# Mutating a minibinder against a plant SUMO-like protein

A tryptophan in a loop is the most distinctive residue of this site on small ubiquitin-related modifier 1-like, a protein from Pentapetalae. Nearby lie a strand and a helix that mix aromatic and charged side chains.

Target sequence: MSASGERGNQEEEKPVANQGLYIELNVNDQWGNKVYFKMKRTGQLGTLLNAYCDRQSVDIKTIVFLFDGRLLRAHLTPDELDMKDGDAIDAMLQQIGGGFQFL

Starting 94-residue minibinder: ELEVRSGGGFNSPGGRIMRYLLFAIERAARENPEKAEELLALMRVVLREKERKDRAMERASFEERERIAERYDRRFERLMERFERIEERYERAQ

Backbone model:
């Protein structure tokens, strides 16, 4: 048995599929509301961005998505951006019609 | 494969009441101090509930988050009903 005994399930058999295949991300808007996602690390982030916009009932063109302060490009994958579990994508809503952009 | 668990985006019940209250308070602050005081009292309740939700989400596993979101969505929907009643009362008085 282990010294802590029976709660010591097998850590050394940590499945690569749990760590290497899927990633947990969230989208955090400018008011602090978060939406949580789990996706394949090799999947295109555009899938996540479209799902976010569908859930919010908004046009994707009205939102700027950032990761690490840089514009997030939809064809990139979490692996390509070296994302880690728990990483956040920032969503910044833009004023419809562009009024705020000219203030 | 993509799995989604709602944490309450800006168009969730919690996101909507936050945005609507901020807009209404800004307008009321200049024109109707009594209304502004009522809206601010409601905002404090909303902020407390959001804080509780955020802490629960931070502690939760990915699988638990949908249930937490549903629980808090119902709470925010009730708070939205309170907001709407305040708005209706002051709209008629004007």

All structures and binding effects described here came from computational prediction, and none was measured in a laboratory.

At the start, the binder's first strand paired through its backbone with target Y36 and K38. A glycine-rich loop followed, placing binder F10 among target D29, W31, Y52, Q56, V58, I63 and L93. The binder's helices added contacts with target W31, G32 and the strand around Y36. Each round mutated the best design so far, called the reference, and was compared with it.

## Round 1: V4->I/S6->G

V4->I/S6->G was predicted to boost binding. In the binder's strand, I4 lay against target F37 and R55, as valine had, and its extra carbon may have filled that space better. Loop position 6 made only glancing contact before and after. Neither mutation could be credited alone, and both entered the reference.

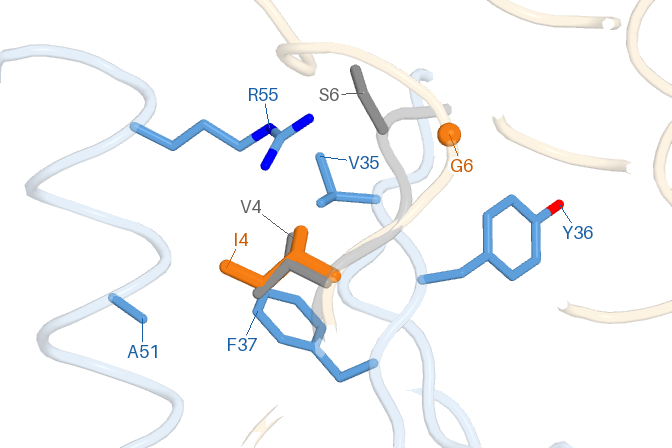
V4->I/S6->G beside target V35, Y36, F37, A51 and R55, with old side chains gray, new ones orange and target residues blue. Dashes in these pictures mark polar contacts in a single prediction; the text goes by what most predictions agree on, which may be fewer bonds.

## Round 2: E1->D

E1->D was predicted to be neutral. Either acid at the binder's tip only grazed target Y22, K38, M39 and K40, so shortening the side chain apparently mattered little. The reference stayed unchanged.

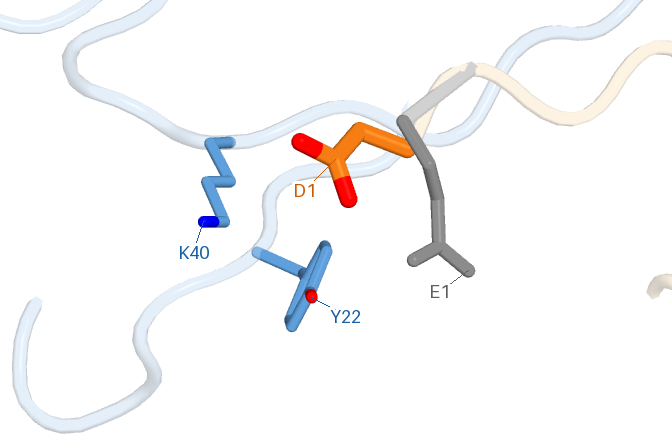
E1->D with target Y22 and K40.

## Round 3: M18->R/F23->Y

M18->R/F23->Y gave a poorer predicted binder and was dropped. In the first helix, R18 hydrogen-bonded to target N33 where methionine had brushed W31, while Y23 lost the phenylalanine's contact with target F102. Binder E63 gained a salt bridge to target K38, but binder M57 left target Y36. The new polar contacts may not have repaid the lost nonpolar ones.

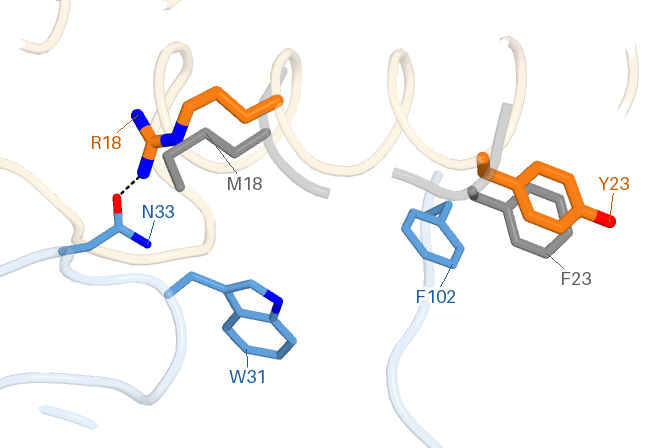
M18->R/F23->Y with target W31, N33 and F102.

## Round 4: L2->K/M18->I

L2->K/M18->I was predicted to diminish binding and was not kept. Binder L2 had rested against target F37, T47 and L48, whereas lysine found no stable partner. I18 also gave up methionine's light touch on target W31. Putting a charge at a largely nonpolar patch was the likelier cause, though the pair was not separated.

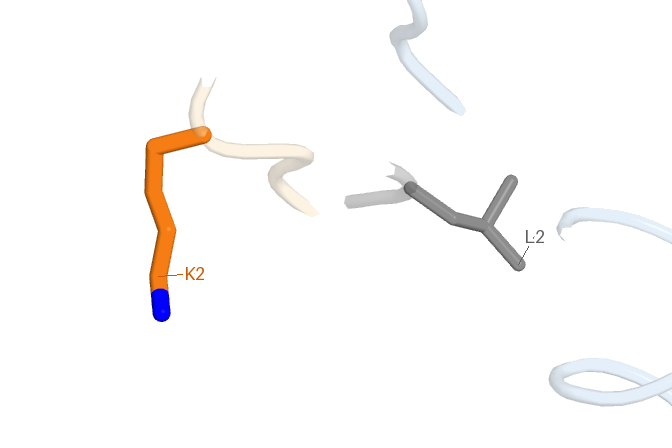
L2->K, with the old binder laid onto the new pose and no target residue near enough to draw.

## Round 5: K35->L

K35->L left predicted binding essentially unchanged. Neither residue at this position in the binder's second helix made lasting contact with the target, and the reference kept its lysine.

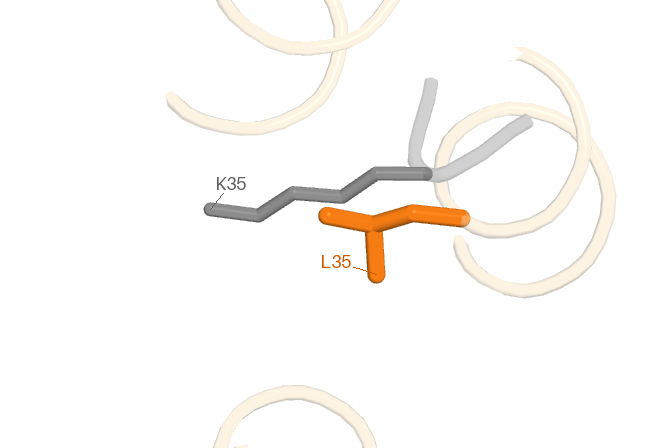
K35->L, with no target residue close enough to show.

## Round 6: G9->V/F62->V

G9->V/F62->V was predicted to be strongly deleterious and was discarded. The variant could not be placed reliably on the target, so its contacts were unknown. Binder G9 had skimmed target D29, N33, V35 and Q56, while F62, in the third helix, had covered target E24, Y36, F37 and K38. Valine could have crowded the loop, been too small to replace the ring, or both.

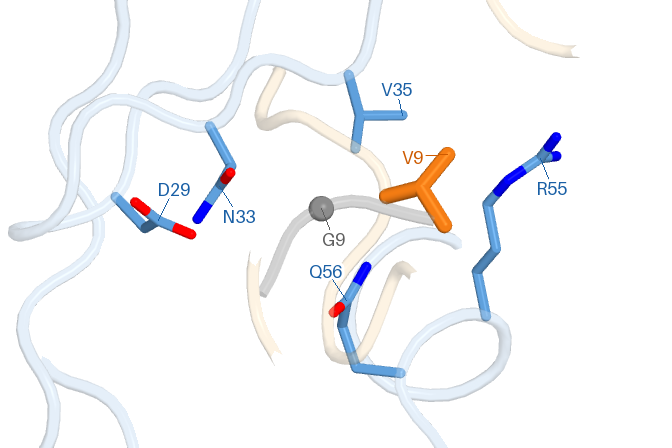
G9->V, with the variant laid onto the earlier design's pose, near target D29, N33, V35, R55 and Q56.

## Round 7: E66->D

E66->D produced a much better predicted binder and joined the reference. The starting design's salt bridge from binder E66 to target R55 had already faded to a marginal contact, and aspartate was no more engaged. However, binder E63 gained a salt bridge to target K38. The shorter acid may have let the third helix settle differently, but the contacts did not fully explain so large a gain.

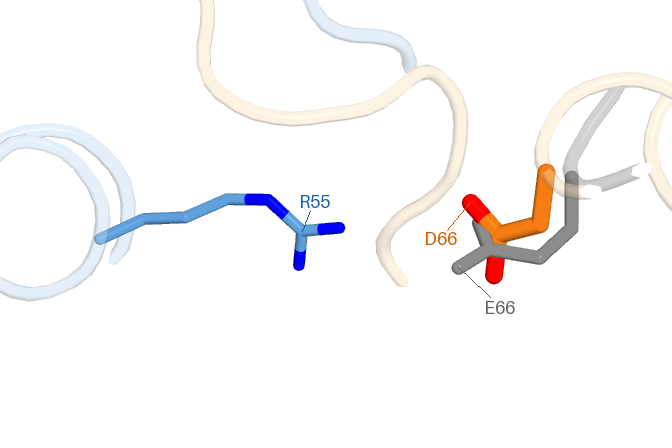
E66->D with target R55.

## Round 8: R5->Q/F62->L

R5->Q/F62->L was predicted to diminish binding sharply, so the reference stood. Binder Q5 preserved the backbone bond to target Y36 and added contact with Y36, F37 and K38. L62, however, reached only target K38, and both binder E63's salt bridge and binder R65's contact with target Y36 disappeared. Together with round 6, this suggested that a broad ring suited position 62, although neither round isolated it.

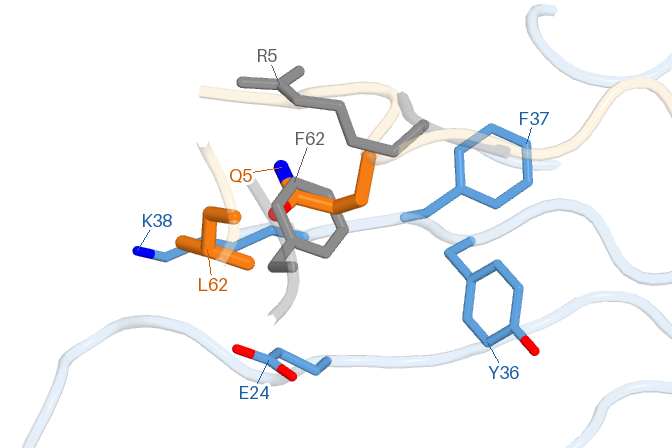
R5->Q/F62->L with target E24, Y36, F37 and K38.

## Round 9: F10->P/M57->I

F10->P/M57->I made a far poorer predicted binder and was rejected. Binder I57 still met target Y36, as methionine had. P10 merely grazed target D29, N33 and Q56, abandoning the mostly hydrophobic pocket and the backbone bond to Q56. Proline lacks both an aromatic ring and a backbone NH, which made it the more plausible cause. Binder K50 also lost its bond to target G32.

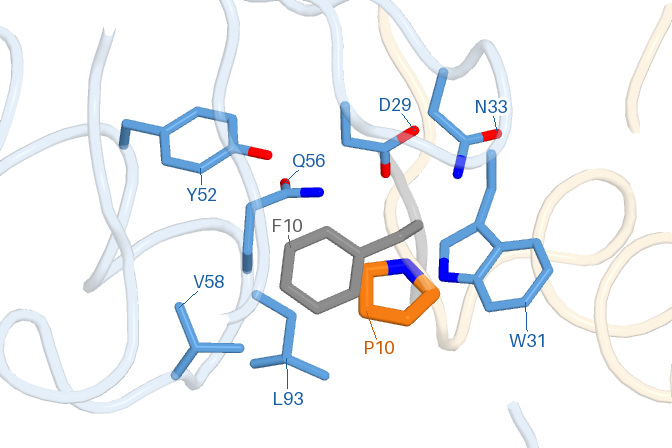
F10->P with target D29, W31, N33, Y52, Q56, V58 and L93.

## Round 10: E1->D/D54->N

E1->D/D54->N was predicted to be highly deleterious and was set aside. D1 remained peripheral, and N54, in the second helix, added only a faint contact with target K34 to that with G32. Yet binder G8 lost its bond to target Q56, and F10 lost target D29 and Y52. Since E1->D had been neutral on an earlier reference, suspicion fell on removing the charge at 54, perhaps acting indirectly through the loop.

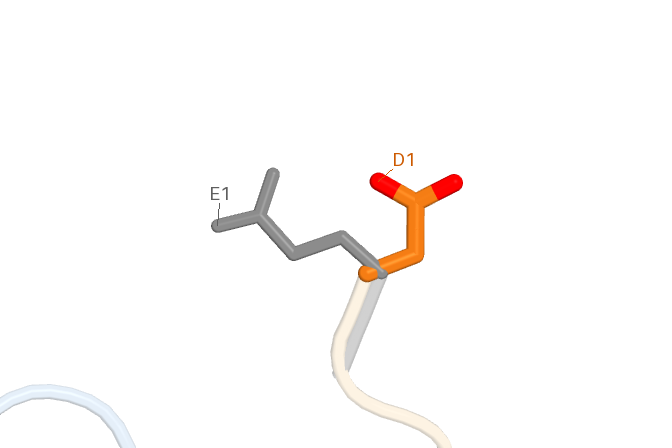
E1->D, with no target residue within drawing range.

## Round 11: M18->R

M18->R alone was predicted to diminish binding and was not adopted. Where methionine had only brushed target W31, arginine lay against it and hydrogen-bonded to its backbone and to target N33. These richer contacts did not explain the decline, though stripping water from a charged group may have cost more than they returned. This mutation might therefore have contributed in round 3 too.

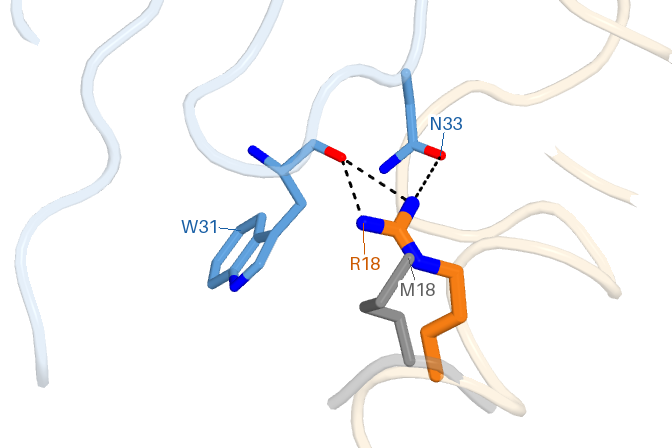
M18->R with target W31 and N33.

## Round 12: G15->N

With G15->N, the design became a much poorer predicted binder, and glycine was retained. Both residues at this first-helix position only skimmed target N33, but binder F10 lost target D29, Y52 and its backbone bond to Q56. Adding a side chain here seemed to unseat the neighbouring loop.

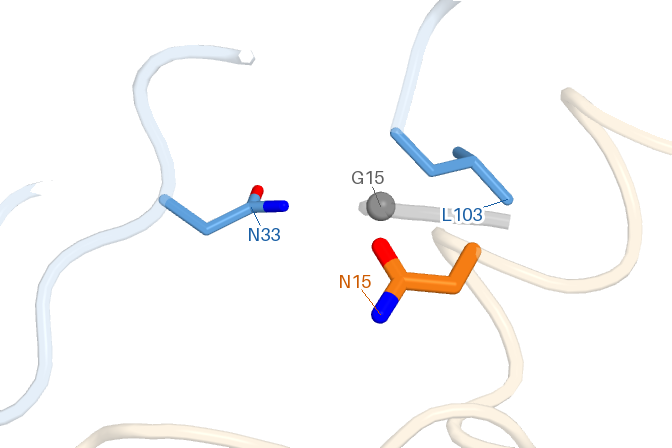
G15->N with target N33 and L103.

## Round 13: E1->D/F10->P

E1->D/F10->P was predicted to be deleterious and was not carried forward. D1 again stayed at the margin, while P10 left the pocket and only grazed target D29. Binder N11 lost its bond to the backbone of target Q56, although binder G6 gained one to target R55. The decline was smaller than in round 9, but again pointed to the missing phenylalanine.

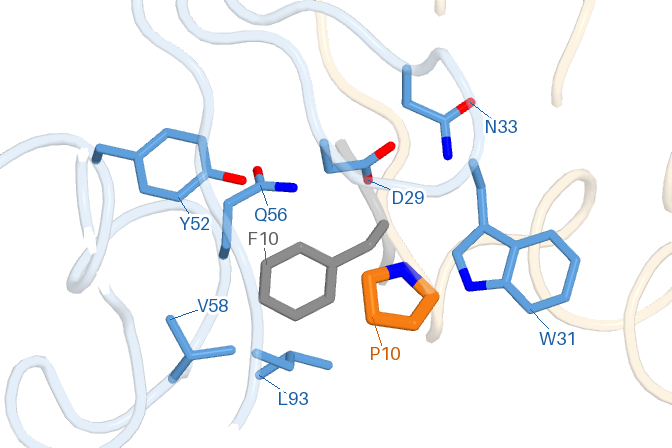
F10->P with target D29, W31, N33, Y52, Q56, V58 and L93.

## Round 14: G14->Y

G14->Y yielded a poorer predicted binder, leaving the reference in place. Tyrosine pressed against target N33, which glycine had scarcely reached, and binder G6 and G9 gained backbone bonds to target R55 and N33, respectively. But binder F10 lost its packing against target Q56 and V58. As at position 15, added bulk appeared to disturb the phenylalanine's fit.

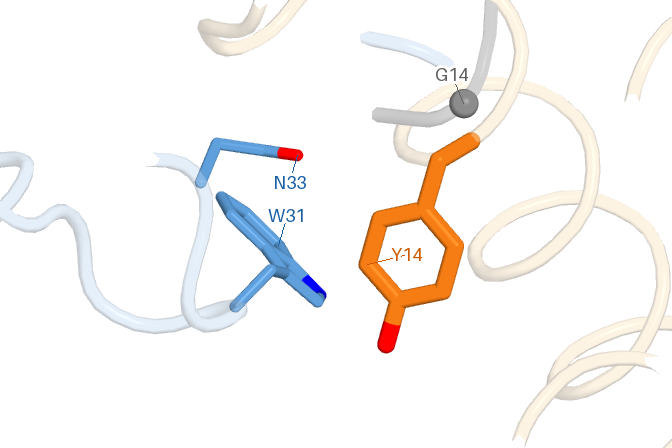
G14->Y with target W31 and N33.

## Round 15: E3->K/K50->N

E3->K/K50->N was predicted to diminish binding greatly and was abandoned. Binder K3 kept the backbone bond to target K38 but placed a like charge nearby, and binder E63's salt bridge to K38 vanished. N50 still hydrogen-bonded to target G32 without lying against it as the longer lysine had, and binder F10 lost target D29. Either repulsion or shorter reach could have been responsible.

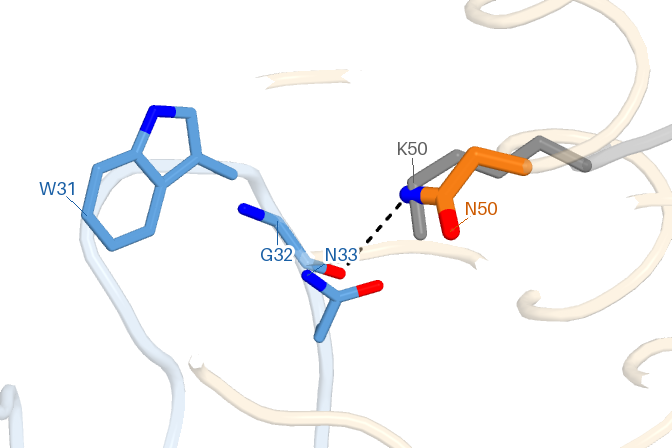
K50->N with target W31, G32 and N33.

## Round 16: A29->R

A29->R was predicted to be neutral, and the reference kept alanine. This first-helix position had no persistent target contact with either residue. Contacts that appeared elsewhere, including binder F10 with target F102 and binder Y20 with target L103, brought no evident benefit.

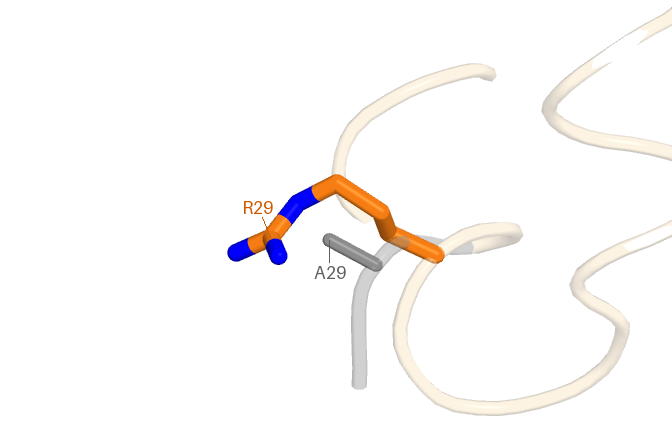
A29->R, with no target residue near enough to appear.

## Round 17: R19->E/L22->Y

R19->E/L22->Y made no appreciable difference to predicted binding and was not retained. In the first helix, E19 lay against target W31 despite the charge reversal, and Y22 and M18 both engaged that ring more closely. Meanwhile binder F10 lost target W31, and binder K50 lost target G32. The gains and losses may have cancelled.

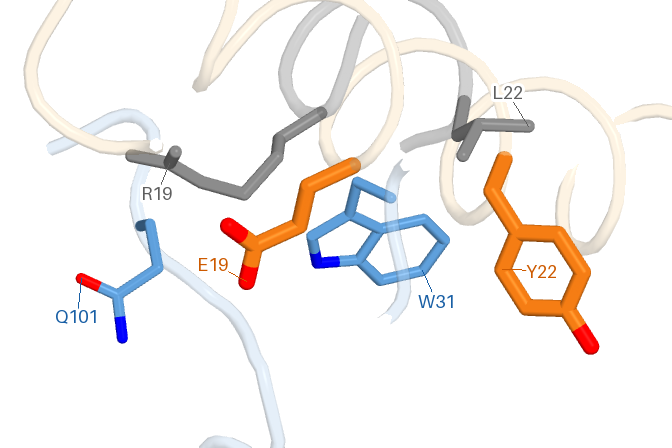
R19->E/L22->Y with target W31 and Q101.

## The resulting design

The best design was that of round 7, carrying V4->I/S6->G/E66->D. It was a far better predicted binder than the start, with a confidently modelled interface.

Its sequence: ELEIRGGGGFNSPGGRIMRYLLFAIERAARENPEKAEELLALMRVVLREKERKDRAMERASFEERDRIAERYDRRFERLMERFERIEERYERAQ

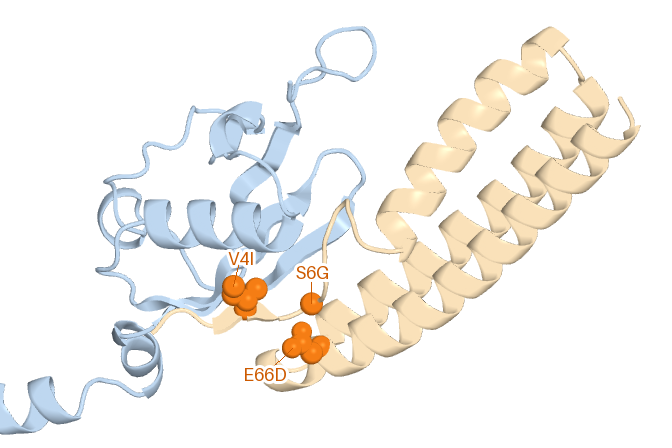
The whole final complex, with the target pale blue, the binder pale orange and side chains that differ from the start as orange spheres.

## What this target wants from a binder

The predictions favored an aromatic side chain at binder position 10, seated among target W31, Y52, V58, I63 and L93, with loop backbone bonds to target Q56. They also favored glycine at binder 14 and 15, where larger residues appeared to disturb that fit.

Along the target's strand, the preferred design paired binder positions 3 and 5 with target K38 and Y36, and set nonpolar L2 and I4 against target F37. Its helices supplied F62 across the strand, M57 and R65 against target Y36, E63 for a salt bridge to target K38, and a long K50 reaching target G32. The shorter acid was favored at binder 66.

The predictions argued against arginine at binder 18 and, less directly because the mutations came in pairs, against proline at 10, smaller residues at 62, lysine at 2 or 3, valine at 9 and asparagine at 50 or 54. Binder positions 1, 29 and 35 tolerated the substitutions tried alone. Extra contacts around target W31 and N33 brought no predicted gain, so the predictions favored protecting the fit of binder F10 over adding more there.